# Mutational analysis of an antibody Fv designed against a bacterial glyoxalase-family protein

The target was a bacterial glyoxalase/bleomycin resistance protein/dioxygenase.

Target sequence: MKRFHIALAVANLDDSIADYSRRLGQPPSAIVPGKYAMWRTDLLNFSINETPAQAGQLRHVGFEDDSAAAYSSSVDVNGLEWELFSAAEQDARIVSTYGKAVRSTPL

Starting Fv, with the heavy (HC) and light (LC) chains each numbered sequentially: VH: EVKLVESGGGLVKPGGSLKLSCAASGFTLSSFTLSWVRQTADKRLEWVASINLIGDAFYSGSVKGRFTISRDIARNILYLQMSSLRSEDTAMYYCARGKLGSSGLEHWGQGTLVTVSS VL: DVVVTQTPLSLPVSLGDQASISCRSSEVVYDLDFEIHLEWYLQKPGQSPKLLIYKGRLLNPGVPDRFSGSGSGTDFTLKISRVEAEDLGVYYCFDSKRIPMKFGGGTKLEIK

Co-folded model of the target and the binder:
């Protein structure tokens, strides 16, 4: 399973969760209240961080890939960072960075 | 080519006002975070203000309430309206464009000098 | 407010030396996905600052690979493996994590 990853900075997490859930047709797969949300669709790993000074800015892109053994990244010719990680690694990093209170909203 | 050209600096008395302009070319202002950074004679750099992609403004404590950052998207110009100027505001004022995917300031103008003196 | 401390304030070198400049922020500068909000700039005499390193470790395009950035949490280091004449000037670190954003006091790299 391979998903394209997009990470975006947003001004207000709750407003963004409402808007992007409607556009993506599903609720977030993970939420850290006041800080972070992430959606996993069939083809997309879409994440947002509440960083108002940076709102609207692309943070990085990459691939979620089940065959990735560990997180890695590289920089393209334009200076944009591309990440490679597994879904399990991403889930573990969310918990280790923000602790508990990461919740998926069931469809 | 990305270019940033500051103007509007000069000599002003304490308590006075001045409006700086930053003419941008090679990119659309609404696609990047934009900032003003100043440099005093002792070479220290101070972040002054930023405006994000959606137009929200953020200020250092030293200028909040006295300075206003704004932008004219149609003309591709960033502004810094300065009021209640103090001698401590004397500096070279740079405008800077944020780097894609980062908080870094990738492109800087040449600066415009503001001198606040009686 | 965050306090950003650079050491040393002046770094005299001979051409070809290694150089190491330290930056410490009073608060952690990273976010989720190891997004690090610390940058390094070089200002050469008579010029505007130029971005060298972003996200604590990544070289801005066009920056030579003799430059490197490293660190974690609050402590960061810029290294130059072999100093060249074009590297002389004042280096600044920048904590861009939170408002107000803060520059370090600068480190002047100069010939002995």

All structures and effects on binding described here were computed, not measured.

## Round 1

HC Gly101Asn ranked higher than the starting design and became the incumbent. The glycine, in CDR-H3, had formed a backbone-to-backbone hydrogen bond with target Leu58. Asparagine also bonded to that backbone and additionally packed against target Leu80, suggesting that a small polar side chain put unused space to work. Elsewhere, LC Asp33 gained contacts with target Ala7 and His60, and LC Phe34 with target Tyr71, while LC Tyr54 lost its hydrogen bond to target Gly79.

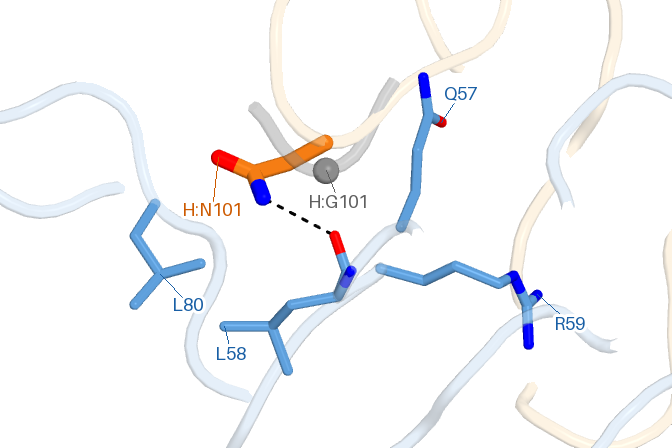
HC Gly101Asn, with the old residue in gray, the new side chain in orange and target Gln57, Leu58, Arg59 and Leu80 in blue. Throughout, dashed lines are the polar contacts of just the one model drawn; only those that persist from model to model count as bonds in the text.

## Round 2

HC Asn52Trp + HC Asn101Gln + LC Lys97Leu ranked far lower than the incumbent. HC Asn52 and Asn101 had hydrogen-bonded to the target backbone at Pro52 and Leu58, respectively, whereas LC Lys97 only grazed target Thr51. The mutant could not be placed reliably on the target. Larger side chains may have disrupted those two bonds, but the mutations could not be judged separately.

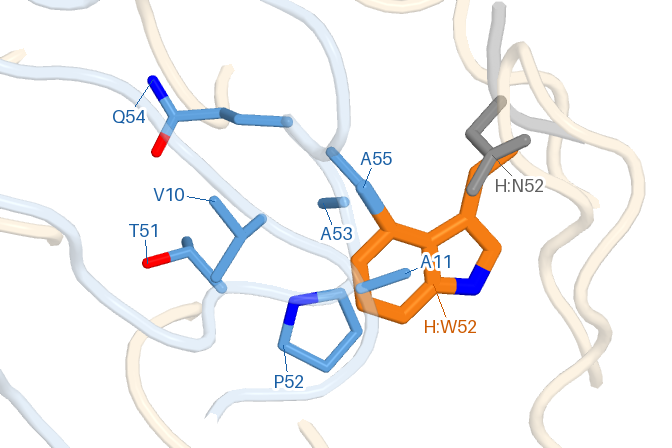
HC Asn52Trp with target Thr51, Pro52, Ala53, Gln54 and Ala55.

## Round 3

With HC Phe58Arg + LC Asp33Leu + LC Tyr54His, the design ranked far lower. HC Phe58 had rested against target Pro52 and Ala53, and the framework residue LC Tyr54 was peripheral. LC Asp33, in CDR-L1, had hydrogen-bonded to target Ser47 and Asn49 and formed a salt bridge with target Arg59. A leucine side chain can do neither, a plausible cost, although no dependable model of the complex emerged.

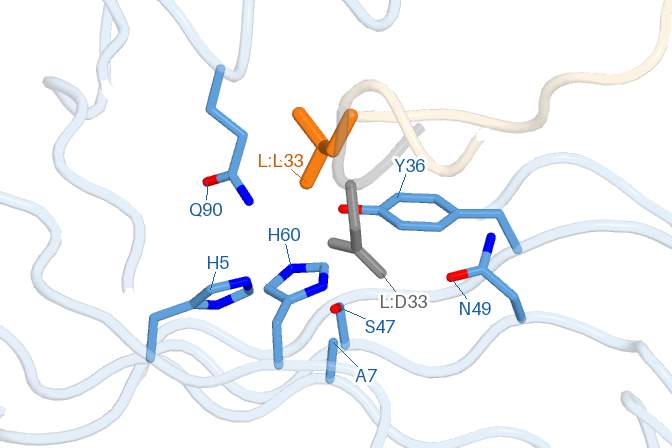
LC Asp33Leu with target Tyr36, Ser47, Asn49 and His60.

## Round 4

The pair LC Leu32Ile + LC Lys55Ala ranked far lower. LC Leu32 had lain against target Val32, Tyr36, Ile94, Thr97 and Tyr98. LC Lys55, in CDR-L2, had bonded to the backbone of target Arg59 and paired with target Glu81. Removing its charge was the more drastic chemical change, but the mutant's placement was uncertain, and isoleucine's branching may also have mattered.

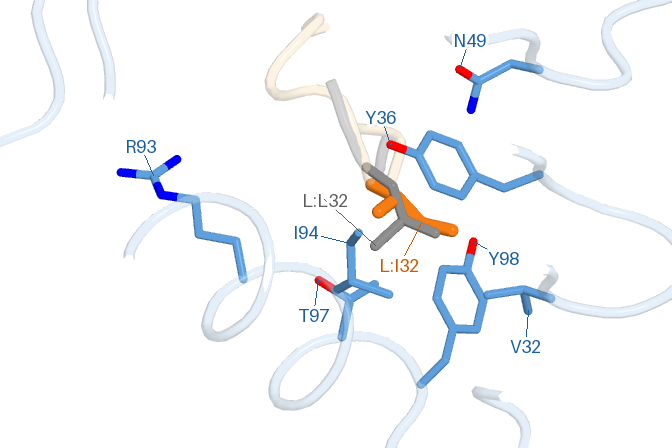
LC Leu32Ile with target Val32, Tyr36, Ile94, Thr97 and Tyr98.

## Round 5

LC Leu32Ala ranked higher and was carried forward. Alanine gave up target Val32 and Thr97 but still touched target Tyr36, Ile94 and Tyr98. The neighboring LC Asp33 exchanged its contact with target Ala7 for packing and a hydrogen bond with target Tyr36, and HC Thr33 gained a bond to the backbone of target Ala53. The smaller side chain may have let CDR-L1 settle more favorably.

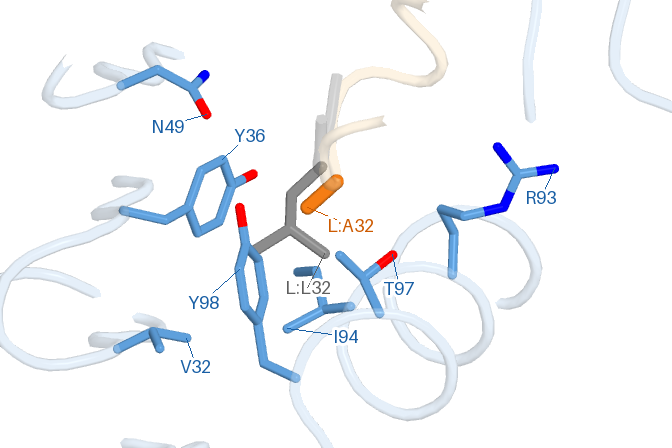
LC Leu32Ala with target Val32, Tyr36, Ile94, Thr97 and Tyr98.

## Round 6

HC Ser103Gly + LC Asp31Glu ranked far lower, leaving the incumbent in place. Glycine lost most of the serine's packing against target Gln54. Glutamate stayed against target Asn49 and reached target Tyr98 with a hydrogen bond, but lacked the aspartate's salt bridge to target Arg59. LC Asp33 also lost its bonds to target Arg59 and Tyr36, and HC Asn101 left target Leu80. The longer acid may have disturbed the loop's polar network, though it was not tested alone.

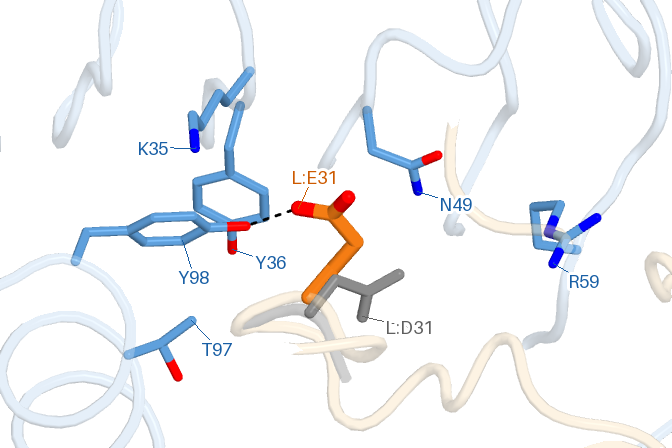
LC Asp31Glu with target Tyr36, Asn49, Arg59 and Tyr98.

## Round 7

The single mutation LC Asp33Asn ranked far lower. The aspartate had hydrogen-bonded to target Tyr36, Ser47 and Asn49, lain against target His60 and paired with target Arg59. Asparagine is almost the same size but neutral, and it yielded no reliable bound arrangement. This suggested that the site favored the carboxylate itself, for its charge or its two hydrogen-bond-accepting oxygens.

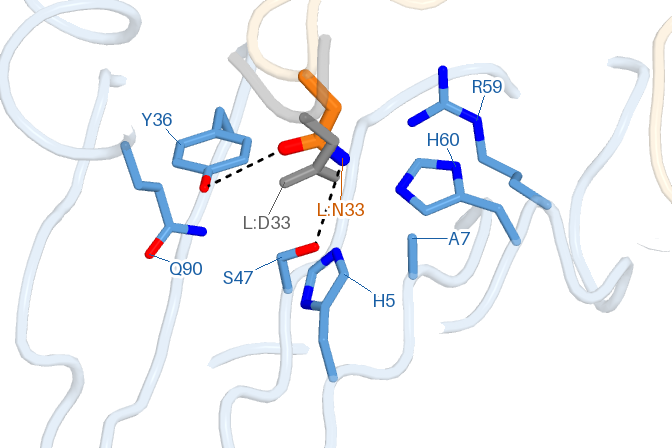
LC Asp33Asn with target Tyr36, Ser47, Arg59 and His60.

## Round 8

On its own, HC Asn52Thr ranked lower. In CDR-H2, the asparagine had bonded to the backbone of target Pro52 and touched target Ala53; threonine instead packed against target Ala55. Its shorter side chain probably could not reach the backbone partner.

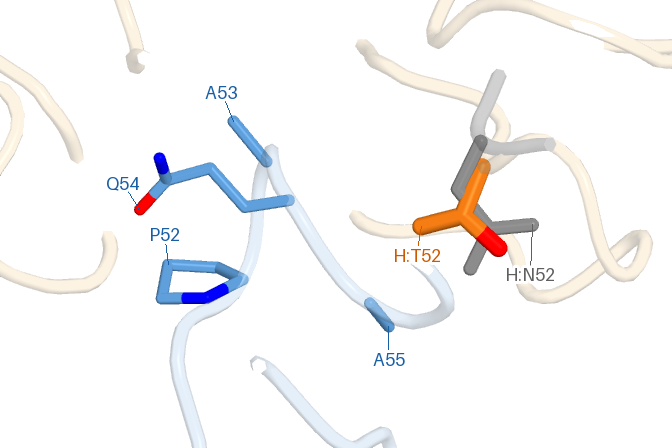
HC Asn52Thr with target Pro52, Ala53, Gln54 and Ala55.

## Round 9

Combining HC Asn101Lys + LC Asp33Asn + LC Tyr54Trp gave a design that ranked far lower. HC Asn101 had engaged target Leu58 and Leu80, while LC Tyr54 only brushed target Val75. The new contacts could not be assigned with confidence. Losing the LC Asp33 carboxylate had been enough for a large drop in round 7, so little could be inferred about the other mutations.

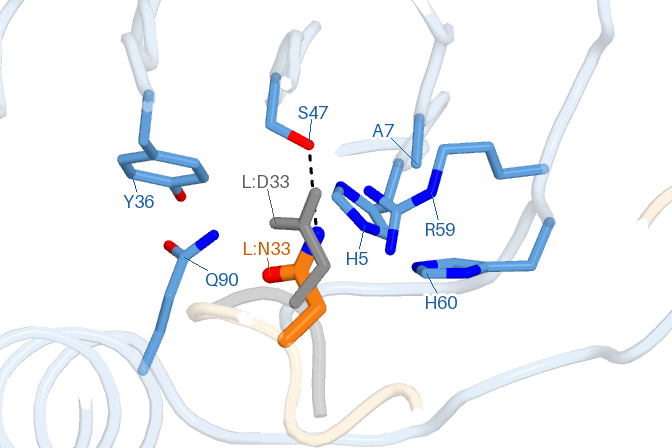
LC Asp33Asn with target His5, Tyr36, Ser47, Arg59 and His60.

## Round 10

HC Phe58Leu + HC Ser102Arg + LC Asp33Arg ranked far lower. The mutations removed an aromatic ring from target Pro52 and Ala53, enlarged a residue whose backbone bonded to target Gln54, and reversed the charge facing target Arg59. Repulsion between LC Arg33 and target Arg59 was one possible cause, but there was no trustworthy structure to check.

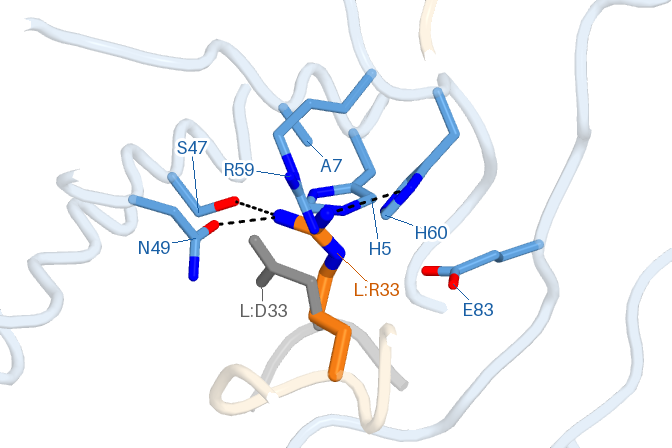
LC Asp33Arg with target Ser47, Asn49, Arg59 and His60.

## Round 11

The variant HC Leu53Val + LC Tyr54Asn + LC Ile99Ser ranked lower. Valine kept the leucine's contact with target Gly56 but not with target Gln57. The LC mutations removed glancing contacts with target Val75 and Ala53, respectively. Several small losses of packing may have added up.

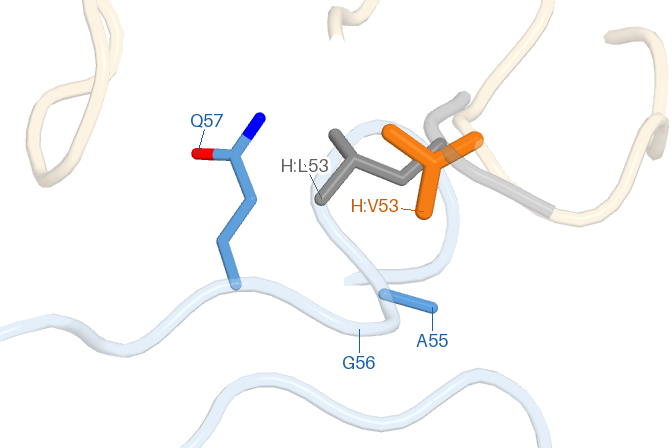
HC Leu53Val with target Ala55, Gly56 and Gln57.

## Round 12

HC Thr33Ile + LC Glu35Asp ranked higher and replaced the incumbent. In CDR-H1, isoleucine traded the threonine's hydrogen bonds to target Ala53 and Gln57 for packing against target Gln54. The backbone of HC Ser102 now bonded to target Gln57, perhaps compensating, and LC Ile99 packed against target Ala53. LC Asp35 kept the salt bridge to target Arg59 and the hydrogen bond to target His60, although it lay near the like-charged target Glu83 as well as Glu81. Neither mutation could be credited alone.

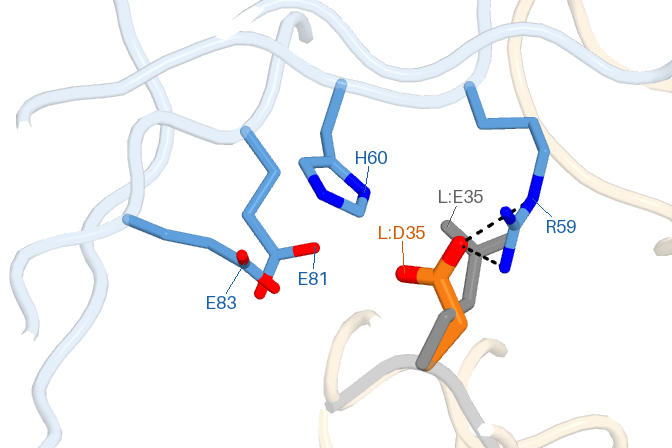
LC Glu35Asp with target Arg59, His60, Glu81 and Glu83.

## Round 13

After HC Gly98Val + LC Ser96Asp, the design ranked higher, and both were retained. Valine lightly touched target Gln57, where glycine had made no steady contact. In CDR-L3, the serine's marginal contact with target Gln54 became a hydrogen bond from the aspartate's backbone. HC Ser103 gained a bond to target Arg59, while LC Asp31 lost its salt bridge there and some LC packing against target His60 and Ala53 disappeared. The new bonds may have outweighed these losses.

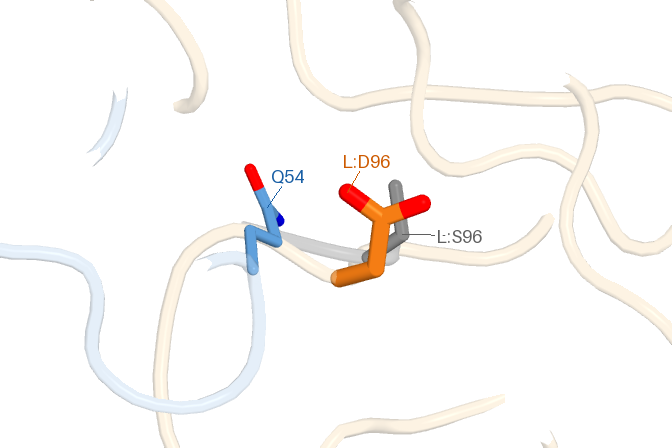
LC Ser96Asp with target Gln54.

## Round 14

HC Leu53Ile + HC Ser103Asn + LC Asp33Trp ranked far lower. Isoleucine lost contact with target Gln57, and asparagine kept the serine's hydrogen bond to target Arg59 but only packed against target Gln54. Tryptophan lay against target His60 and Gln90 without the aspartate's hydrogen bonds. Its neighbor LC Phe34 lost target Glu83 and Phe85, and HC Asn101 lost its bond to target Leu58, consistent with a bulky ring unsettling the interface.

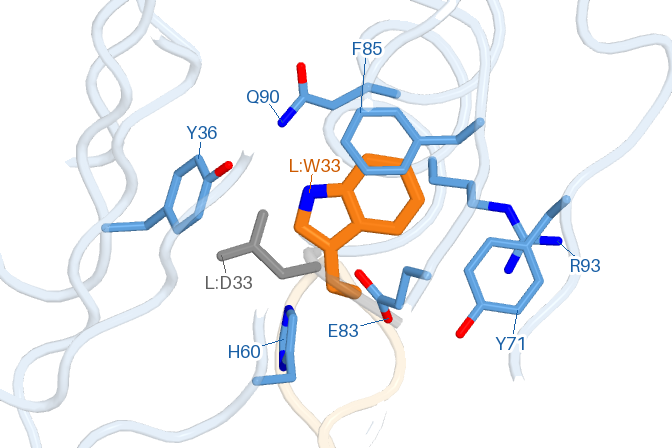
LC Asp33Trp with target Tyr36, His60, Glu83, Phe85 and Gln90.

## Round 15

The combination HC Ser103Gly + LC Asp31Asn + LC Phe34Trp ranked higher and became the incumbent. Glycine gave up hydrogen bonds to target Gln54 and Arg59. LC Asn31 stayed against target Asn49, now with a hydrogen bond, and its backbone bonded to target Arg93. Tryptophan covered the same target residues as phenylalanine: Tyr71, Glu83, Phe85, Glu89, Gln90 and Arg93.

LC Ala32 and His37 gained hydrogen bonds to target Tyr98 and Gln54, respectively. HC Asn101 left target Leu80, and LC Asp33 lost its packing against target Tyr36 and swapped a backbone bond to target His60 for packing. A better-seated CDR-L1 may explain the gain, though no mutation was isolated. HC Ser103Gly was tolerated here, which cast more suspicion on LC Asp31Glu in round 6.

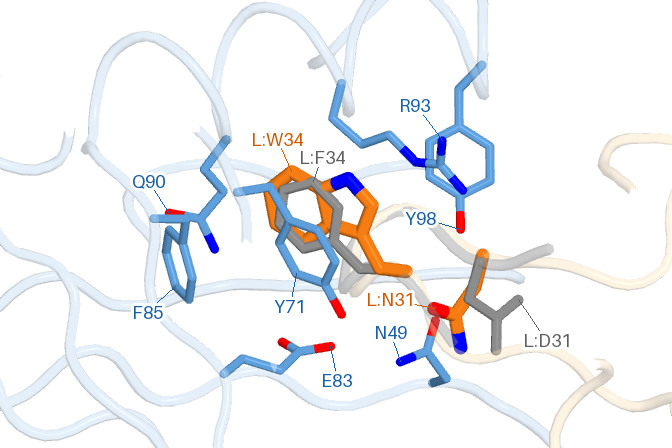
LC Phe34Trp and LC Asp31Asn with target Asn49, Tyr71, Phe85, Gln90 and Arg93.

## Resulting design and target preferences

The round 15 design was the best overall and ranked far higher than the start, with a confidently predicted interface. It carried Thr33Ile + Gly98Val + Gly101Asn + Ser103Gly in HC and Asp31Asn + Leu32Ala + Phe34Trp + Glu35Asp + Ser96Asp in LC.

Final sequence: VH: EVKLVESGGGLVKPGGSLKLSCAASGFTLSSFILSWVRQTADKRLEWVASINLIGDAFYSGSVKGRFTISRDIARNILYLQMSSLRSEDTAMYYCARVKLNSGGLEHWGQGTLVTVSS VL: DVVVTQTPLSLPVSLGDQASISCRSSEVVYNADWDIHLEWYLQKPGQSPKLLIYKGRLLNPGVPDRFSGSGSGTDFTLKISRVEAEDLGVYYCFDDKRIPMKFGGGTKLEIK

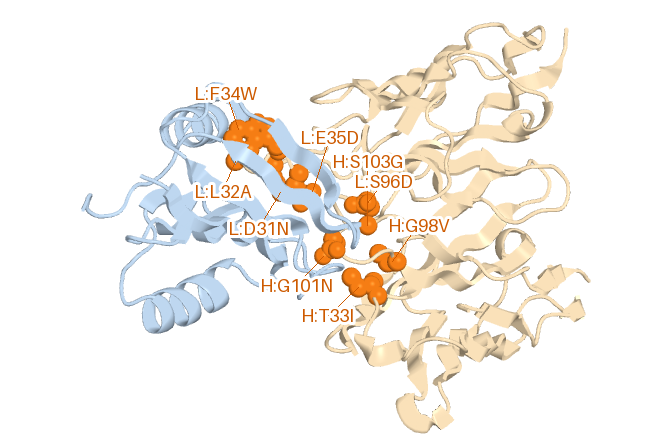
The final complex, with the target in pale blue, the binder in pale orange and side chains that differ from the start as orange spheres.

The predictions favored an interface built around CDR-L1, most clearly an aspartate at LC 33 facing target Ser47, Asn49 and His60. Beside it, they preferred alanine to leucine at LC 32, against target Tyr36, Ile94 and Tyr98. An amide at LC 31, a large aromatic at LC 34 and a short acid at LC 35, paired with target Arg59, completed the loop, although these were favored only in combinations. Basic LC Lys55 and Arg57 complemented target Glu81 in both the starting and final models.

Along target Pro52 to Leu58, the predictions favored asparagines at HC 52 and 101 as partners for the backbone, with nonpolar packing from HC Ile33, Leu53 and Phe58 and hydrogen bonds from LC Asp96 to target Gln54. They argued against shortening HC Asn52 and, less certainly, against lengthening LC 31, removing LC Lys55 or trimming several peripheral side chains together. Above all, they disfavored replacing LC Asp33: every variant that did so, whether with an amide, aliphatic, basic or aromatic side chain, ranked far lower.